Side-chain replacements in a nanobody against an AraC/XylS-type helix-turn-helix protein

The target is a Bacteroidales protein with an AraC/XylS-type helix-turn-helix domain, and the sequence used may cover only that domain. The site is largely helical, includes a short loop, and mixes hydrophobic and charged side chains.

Target sequence: MANFILFTEYPYIRQFITQIAKNKLAEGNSVAQVAYELGFEYPQHLSRMFKKQTGMTPSEYYESFRRK

Starting nanobody: QVQLVESGGGSVQAGGSLRLSCAASGRSISNFNVAWFRQAPGKERENVAVIDGRRGKAYYAESVKGRFTISRDNAKNTVYLQMNSLKPEDTAVYYCAALEIPSSPDYEGDPEDYWGQGTQVTVSS

Structure prediction before any mutation:
Amino acid sequence: MANFILFTEYPYIRQFITQIAKNKLAEGNSVAQVAYELGFEYPQHLSRMFKKQTGMTPSEYYESFRRK
Amino acid sequence: QVQLVESGGGSVQAGGSLRLSCAASGRSISNFNVAWFRQAPGKERENVAVIDGRRGKAYYAESVKGRFTISRDNAKNTVYLQMNSLKPEDTAVYYCAALEIPSSPDYEGDPEDYWGQGTQVTVSS
């Protein structure tokens, strides 16, 4: 039940877009470039969505990837 | 508010094609990221494709890349999914969904997904 509840409460478009953002960040694109390519006029909106989805900002995610 | 109505579903033989439409009313689709999802019986809903409202850039799930094309017509306020080379594994209810793109730097709301009721696609072997 808990796993099923987590899936039903998760916003699926946000998940799809967040995965694309992760891939682009891993390719070395800046946060601003990723926001632009995903249709965000203002990068802070991507950052807020990304943090809600992953627990960290795009910048923090990029830094954690680089340190691994 | 935006309302979404899917159409174009039906039955087709494997290898065939279908074109789904997602007609929006109430708001312009250019202010939304619009996506197609699908759910087969007994399976979890999965991502199919998304098209960005500002530039029209499209992204696809790997399982449909090269076979499906998402597009939009802003004048008709409609998003399409062209499905070619259909396989029995593509059998599912297909849903259109939209997520608003915030247009102001001061926007602090959590945009909600808007969902259509779905359209059935059945692919026979």

Residues are numbered sequentially along each chain, not by an antibody scheme. All structures and effects described here come from modelling, and none has been checked by experiment. Each mutant is built from and compared with the baseline, the best design up to that point.

Changing proline 111 to leucine in the nanobody's CDR3 is predicted to strengthen binding. The proline makes only a backbone hydrogen bond to target Arg14. Leucine keeps it and also reaches target Phe40 and Met49, so the gain probably comes from covering hydrophobic surface. Nearby, binder Ile101 meets target Phe40 and binder Asp113 forms a salt bridge with target Arg14. This mutant becomes the baseline.

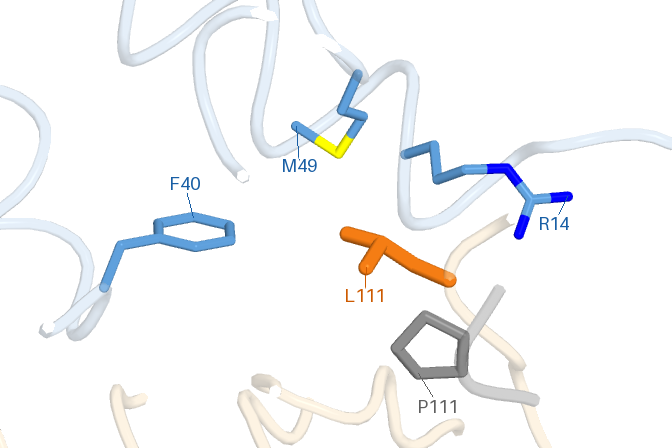
Proline 111 to leucine near target Arg14, Phe40 and Met49, with the old side chain gray, the new one orange and target residues blue. Here and below, any dashes link polar atoms that lie close in one sampled model; the text counts only contacts that most of the models share.

Replacing tyrosine 59 with lysine in CDR2 is predicted to weaken binding greatly. The tyrosine lies against target Ile20, Lys24 and Leu38 and hydrogen-bonds to the backbone of Glu37. The mutant cannot be placed reliably on the target, but losing the ring and bringing a positive charge near target Lys24 are plausible causes.

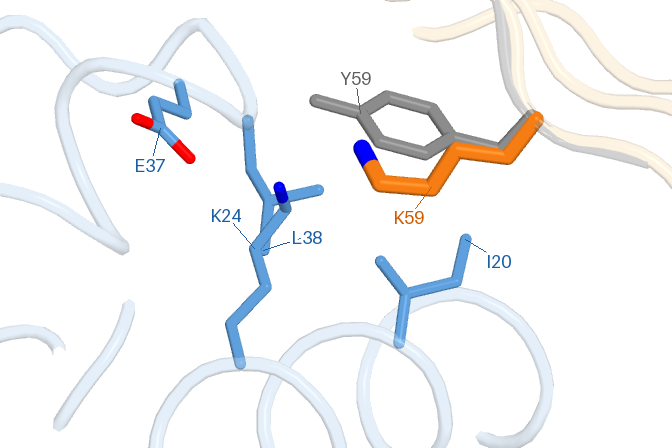
Tyrosine 59 to lysine, laid onto the earlier pose, with target Ile20, Lys24, Glu37 and Leu38.

With glutamate 108 changed to lysine in CDR3, the nanobody is predicted to bind worse. Both side chains only graze target Arg48. The charge reversal may be unfavorable there, and among other shifts binder Leu111 loses its hydrogen bond to target Arg14.

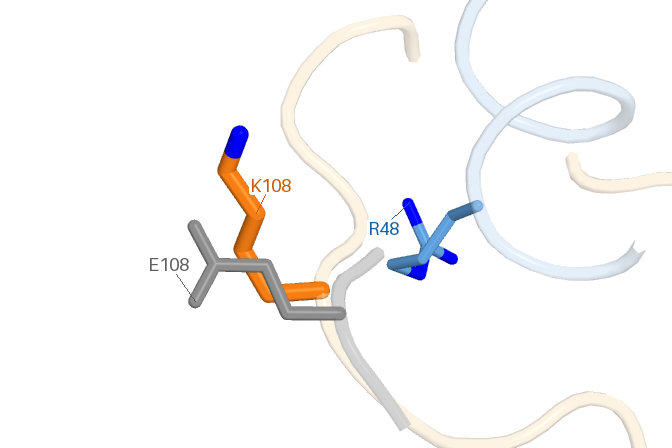
Glutamate 108 to lysine, beside target Arg48.

The tyrosine 59 to arginine mutant is less likely to bind, by the model. Arginine preserves the hydrogen bond to the backbone of target Glu37 but gives up the contacts with Ile20, Lys24 and Leu38. This suggests that the bond alone is insufficient without the ring's nonpolar contacts.

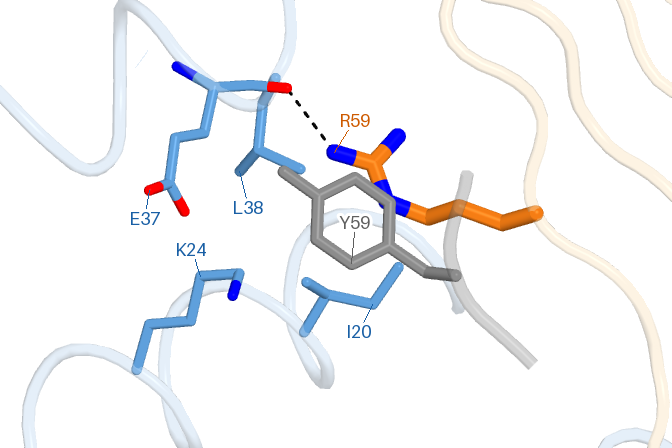
Tyrosine 59 to arginine, with target Ile20, Lys24, Glu37 and Leu38.

Changing arginine 54 to asparagine in CDR2 is predicted to be harmful. Arginine touches target Gly39 and forms a salt bridge with Glu41, whereas the shorter, neutral asparagine reaches only Gly39. The lost charge pair is a likely cause, although contacts also shift elsewhere.

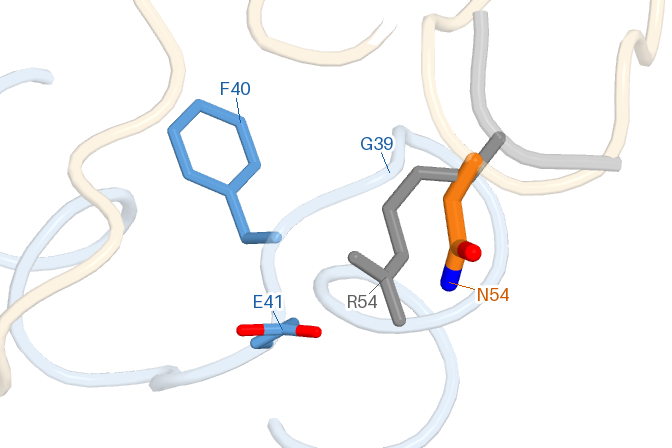
Arginine 54 to asparagine, near target Gly39, Phe40 and Glu41.

The replacement of proline 105 with valine in CDR3 is predicted to weaken binding. Either residue rests against target Tyr42 and makes a backbone hydrogen bond to Gln44, so the local contacts offer no explanation. Farther away, binder framework residues Arg45 and Trp115 lose contact with target Tyr12.

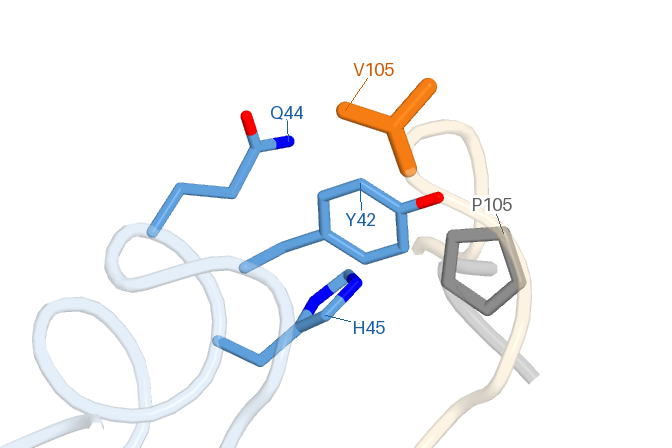
Proline 105 to valine, with target Tyr42, Gln44 and His45.

Converting glutamate 108 to tyrosine is also predicted to be harmful. The ring, like the glutamate, merely brushes target Arg48, so its bulk adds little interface. As with lysine at this position, the hydrogen bond from binder Leu111 to target Arg14 disappears.

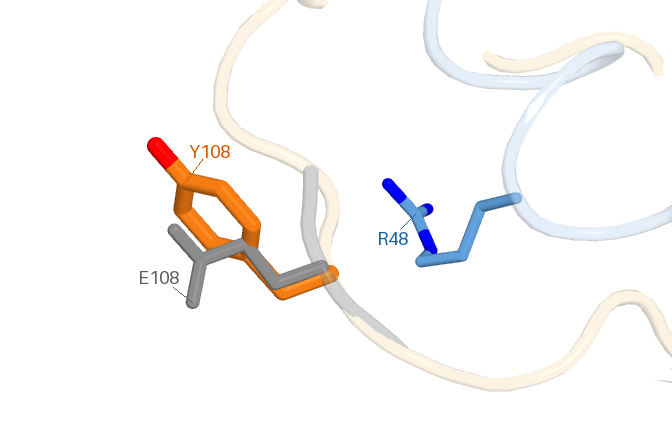
Glutamate 108 to tyrosine beside target Arg48, with the old binder laid onto the new pose.

The glutamate 108 to aspartate mutant is predicted to bind worse. It keeps both the negative charge and the marginal contact with target Arg48, and nothing changes elsewhere. Charge alone therefore cannot account for the preference for glutamate, which the contacts leave unexplained.

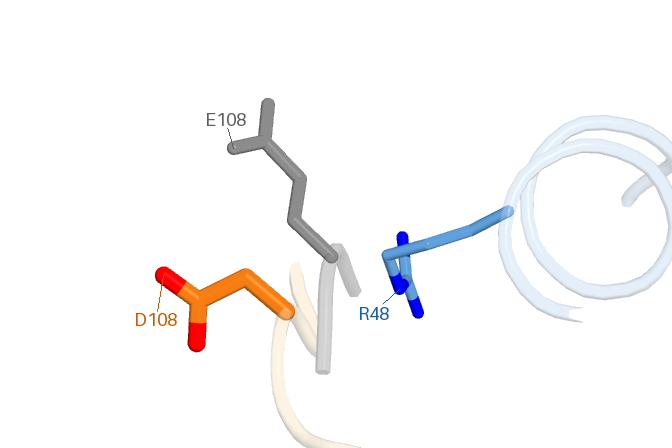
Glutamate 108 to aspartate beside target Arg48, with the old binder laid onto the new pose.

Together, aspartate 52 to asparagine in CDR2 and aspartate 113 to valine in CDR3 are predicted to be helpful. Position 52 shifts its contact from target Gly39 to Leu38. Val113 gives up the salt bridge with target Arg14 but lies against both that residue and Ile13. Elsewhere, binder Leu99 gains target Met49, while binder Tyr59 leaves target Lys24 and bonds to the side chain of Glu37 instead of its backbone. Removing charges beside hydrophobic surface may be favorable, but neither replacement can be credited separately. Both enter the baseline.

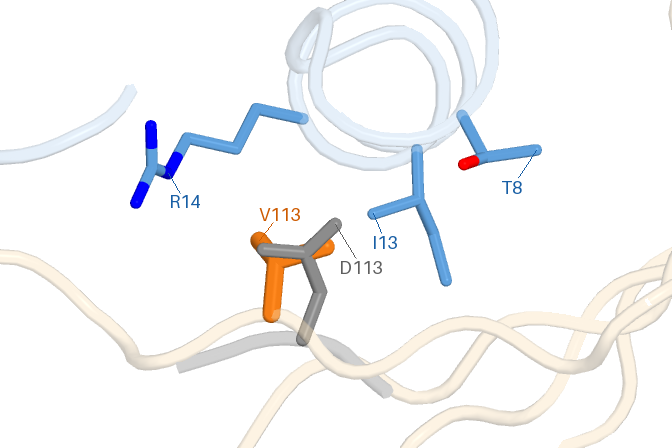
Aspartate 113 to valine, with target Thr8, Ile13 and Arg14.

Changing asparagine 33 to tyrosine in CDR1 makes the nanobody far less likely to bind, by the model. The asparagine touches target Ile17 and hydrogen-bonds to the backbone of Leu38. No dependable binding geometry emerges with tyrosine, whose large, rigid ring may not fit this space.

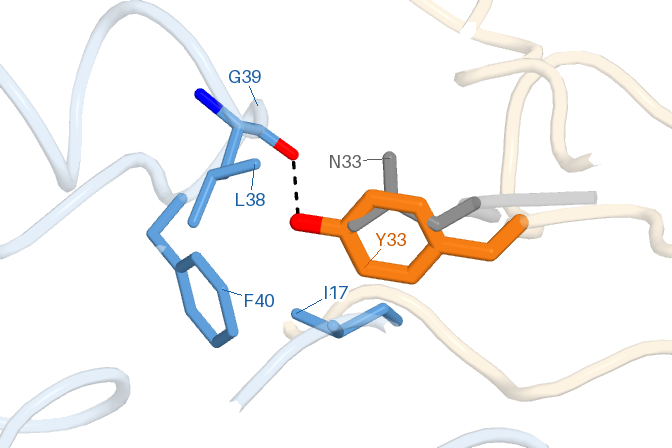
Asparagine 33 to tyrosine, near target Ile17, Leu38, Gly39 and Phe40.

The replacement of proline 105 with serine is predicted to be harmless, with no clear gain. Serine retains the contact with target Tyr42 and the backbone hydrogen bond to Gln44. The proline ring thus appears dispensable, and the branched shape of valine may suit the loop less well, though valine was tried on an earlier baseline. Proline is retained.

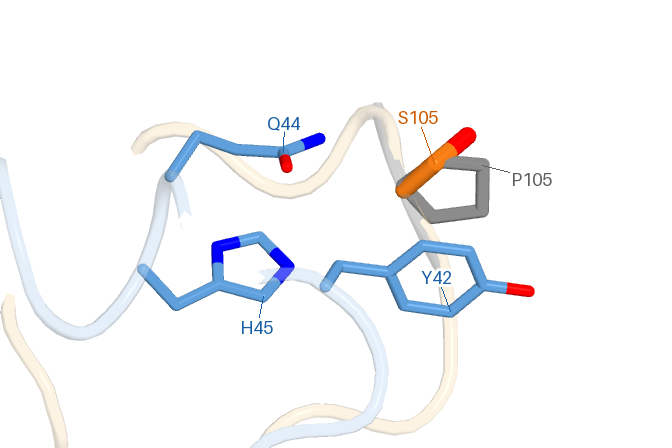
Proline 105 to serine, with target Tyr42, Gln44 and His45.

The tyrosine 59 to leucine mutant is predicted to bind much worse. In this baseline, tyrosine contacts target Ile20 and Leu38 and hydrogen-bonds to Glu37, whereas the leucine mutant has no trustworthy modelled complex. Hydrophobicity alone seems inadequate, perhaps because leucine is shorter and lacks a hydroxyl.

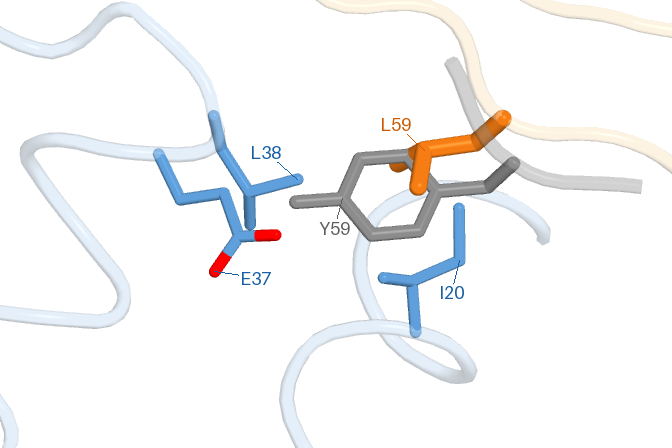
Tyrosine 59 to leucine, with target Ile20, Glu37 and Leu38.

Combining tyrosine 59 to isoleucine with leucine 111 to isoleucine is predicted to weaken binding severely. The mutant's position on the target is uncertain, so its contacts cannot be read. It alters both the tyrosine beside target Ile20 and Leu38 and the leucine against target Phe40 and Met49. Earlier mutants cast suspicion on position 59, but the two effects are not separated.

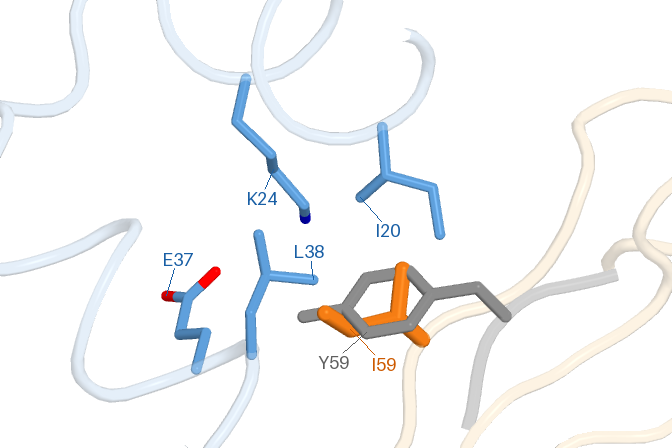
Tyrosine 59 to isoleucine, with target Ile20, Lys24, Glu37 and Leu38.

Changing glycine 109 to arginine in CDR3 is predicted to leave binding about the same. Both residues hydrogen-bond to target Arg48 through their own backbone, and the added side chain makes no new contact, which probably explains the tolerance. Glycine stays in the baseline.

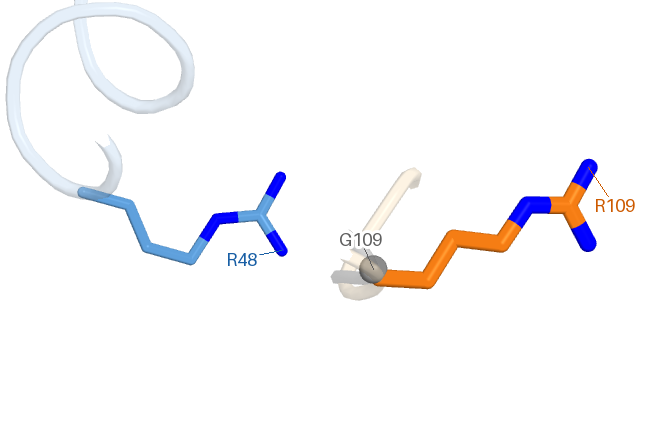
Glycine 109 to arginine, beside target Arg48.

Pairing arginine 54 to proline with tyrosine 59 to leucine is predicted to be very harmful. The replacements remove the side chains that form the salt bridge with target Glu41 and the hydrogen bond to Glu37, and the model finds no convincing placement. Leucine 59 has this effect by itself, so little can be concluded about the proline.

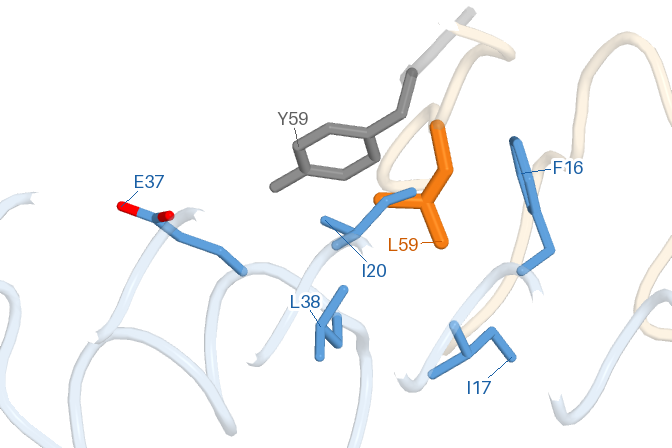
Tyrosine 59 to leucine, with target Phe16, Ile17, Ile20, Glu37 and Leu38.

With asparagine 33 changed to leucine, the nanobody is predicted to bind better. Leucine forgoes the hydrogen bond to the backbone of target Leu38, keeps the contact with Ile17 and adds one with Phe40. Binder Lys57 also gains a salt bridge with target Glu37, while binder Leu99 leaves target Ile17. A medium-sized aliphatic side chain apparently suits this hydrophobic spot better than either the polar asparagine or the larger tyrosine. The replacement is kept.

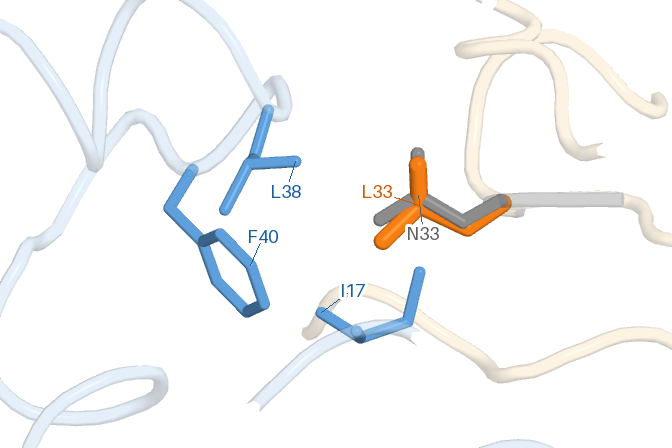
Asparagine 33 to leucine, with target Ile17, Leu38 and Phe40.

This last mutant is the best design overall, carrying Leu33, Asn52, Leu111 and Val113. It is predicted to bind far better than the starting nanobody, with moderate confidence in the modelled interface.

Final nanobody: QVQLVESGGGSVQAGGSLRLSCAASGRSISNFLVAWFRQAPGKERENVAVINGRRGKAYYAESVKGRFTISRDNAKNTVYLQMNSLKPEDTAVYYCAALEIPSSPDYEGDLEVYWGQGTQVTVSS

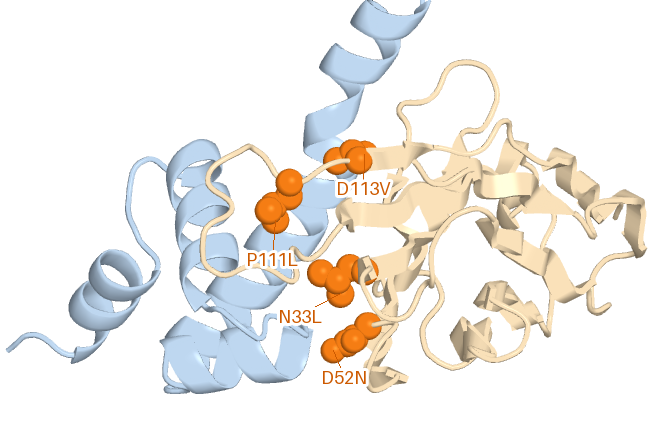
The final complex, with the target pale blue, the binder pale orange and the side chains that differ from the start as orange spheres.

For this target, the predictions favor aliphatic side chains over the hydrophobic surface formed by its Ile13, Ile17, Phe40 and Met49. Leucine at binder positions 33 and 111 has the most direct support, while Val113 and Asn52 are supported only as a pair. Binder position 59 favors tyrosine, which combines a ring against target Ile20 and Leu38 with a hydrogen bond to Glu37. Binder framework residues Phe37, Arg45, Asn47 and Trp115 cover target Tyr12 and Phe16, and binder Lys57 and Asp110 pair with target Glu37 and Lys52, although none of these was varied.

The predictions also favor keeping binder Glu108 and Arg54, even though the latter's salt bridge is absent from the final model. Binder positions 105 and 109, which hydrogen-bond through their backbone, accept serine and arginine respectively without predicted benefit. The replacements to avoid are basic or aliphatic residues at 59, tyrosine at 33, valine at 105, asparagine at 54, and lysine, tyrosine or aspartate at 108.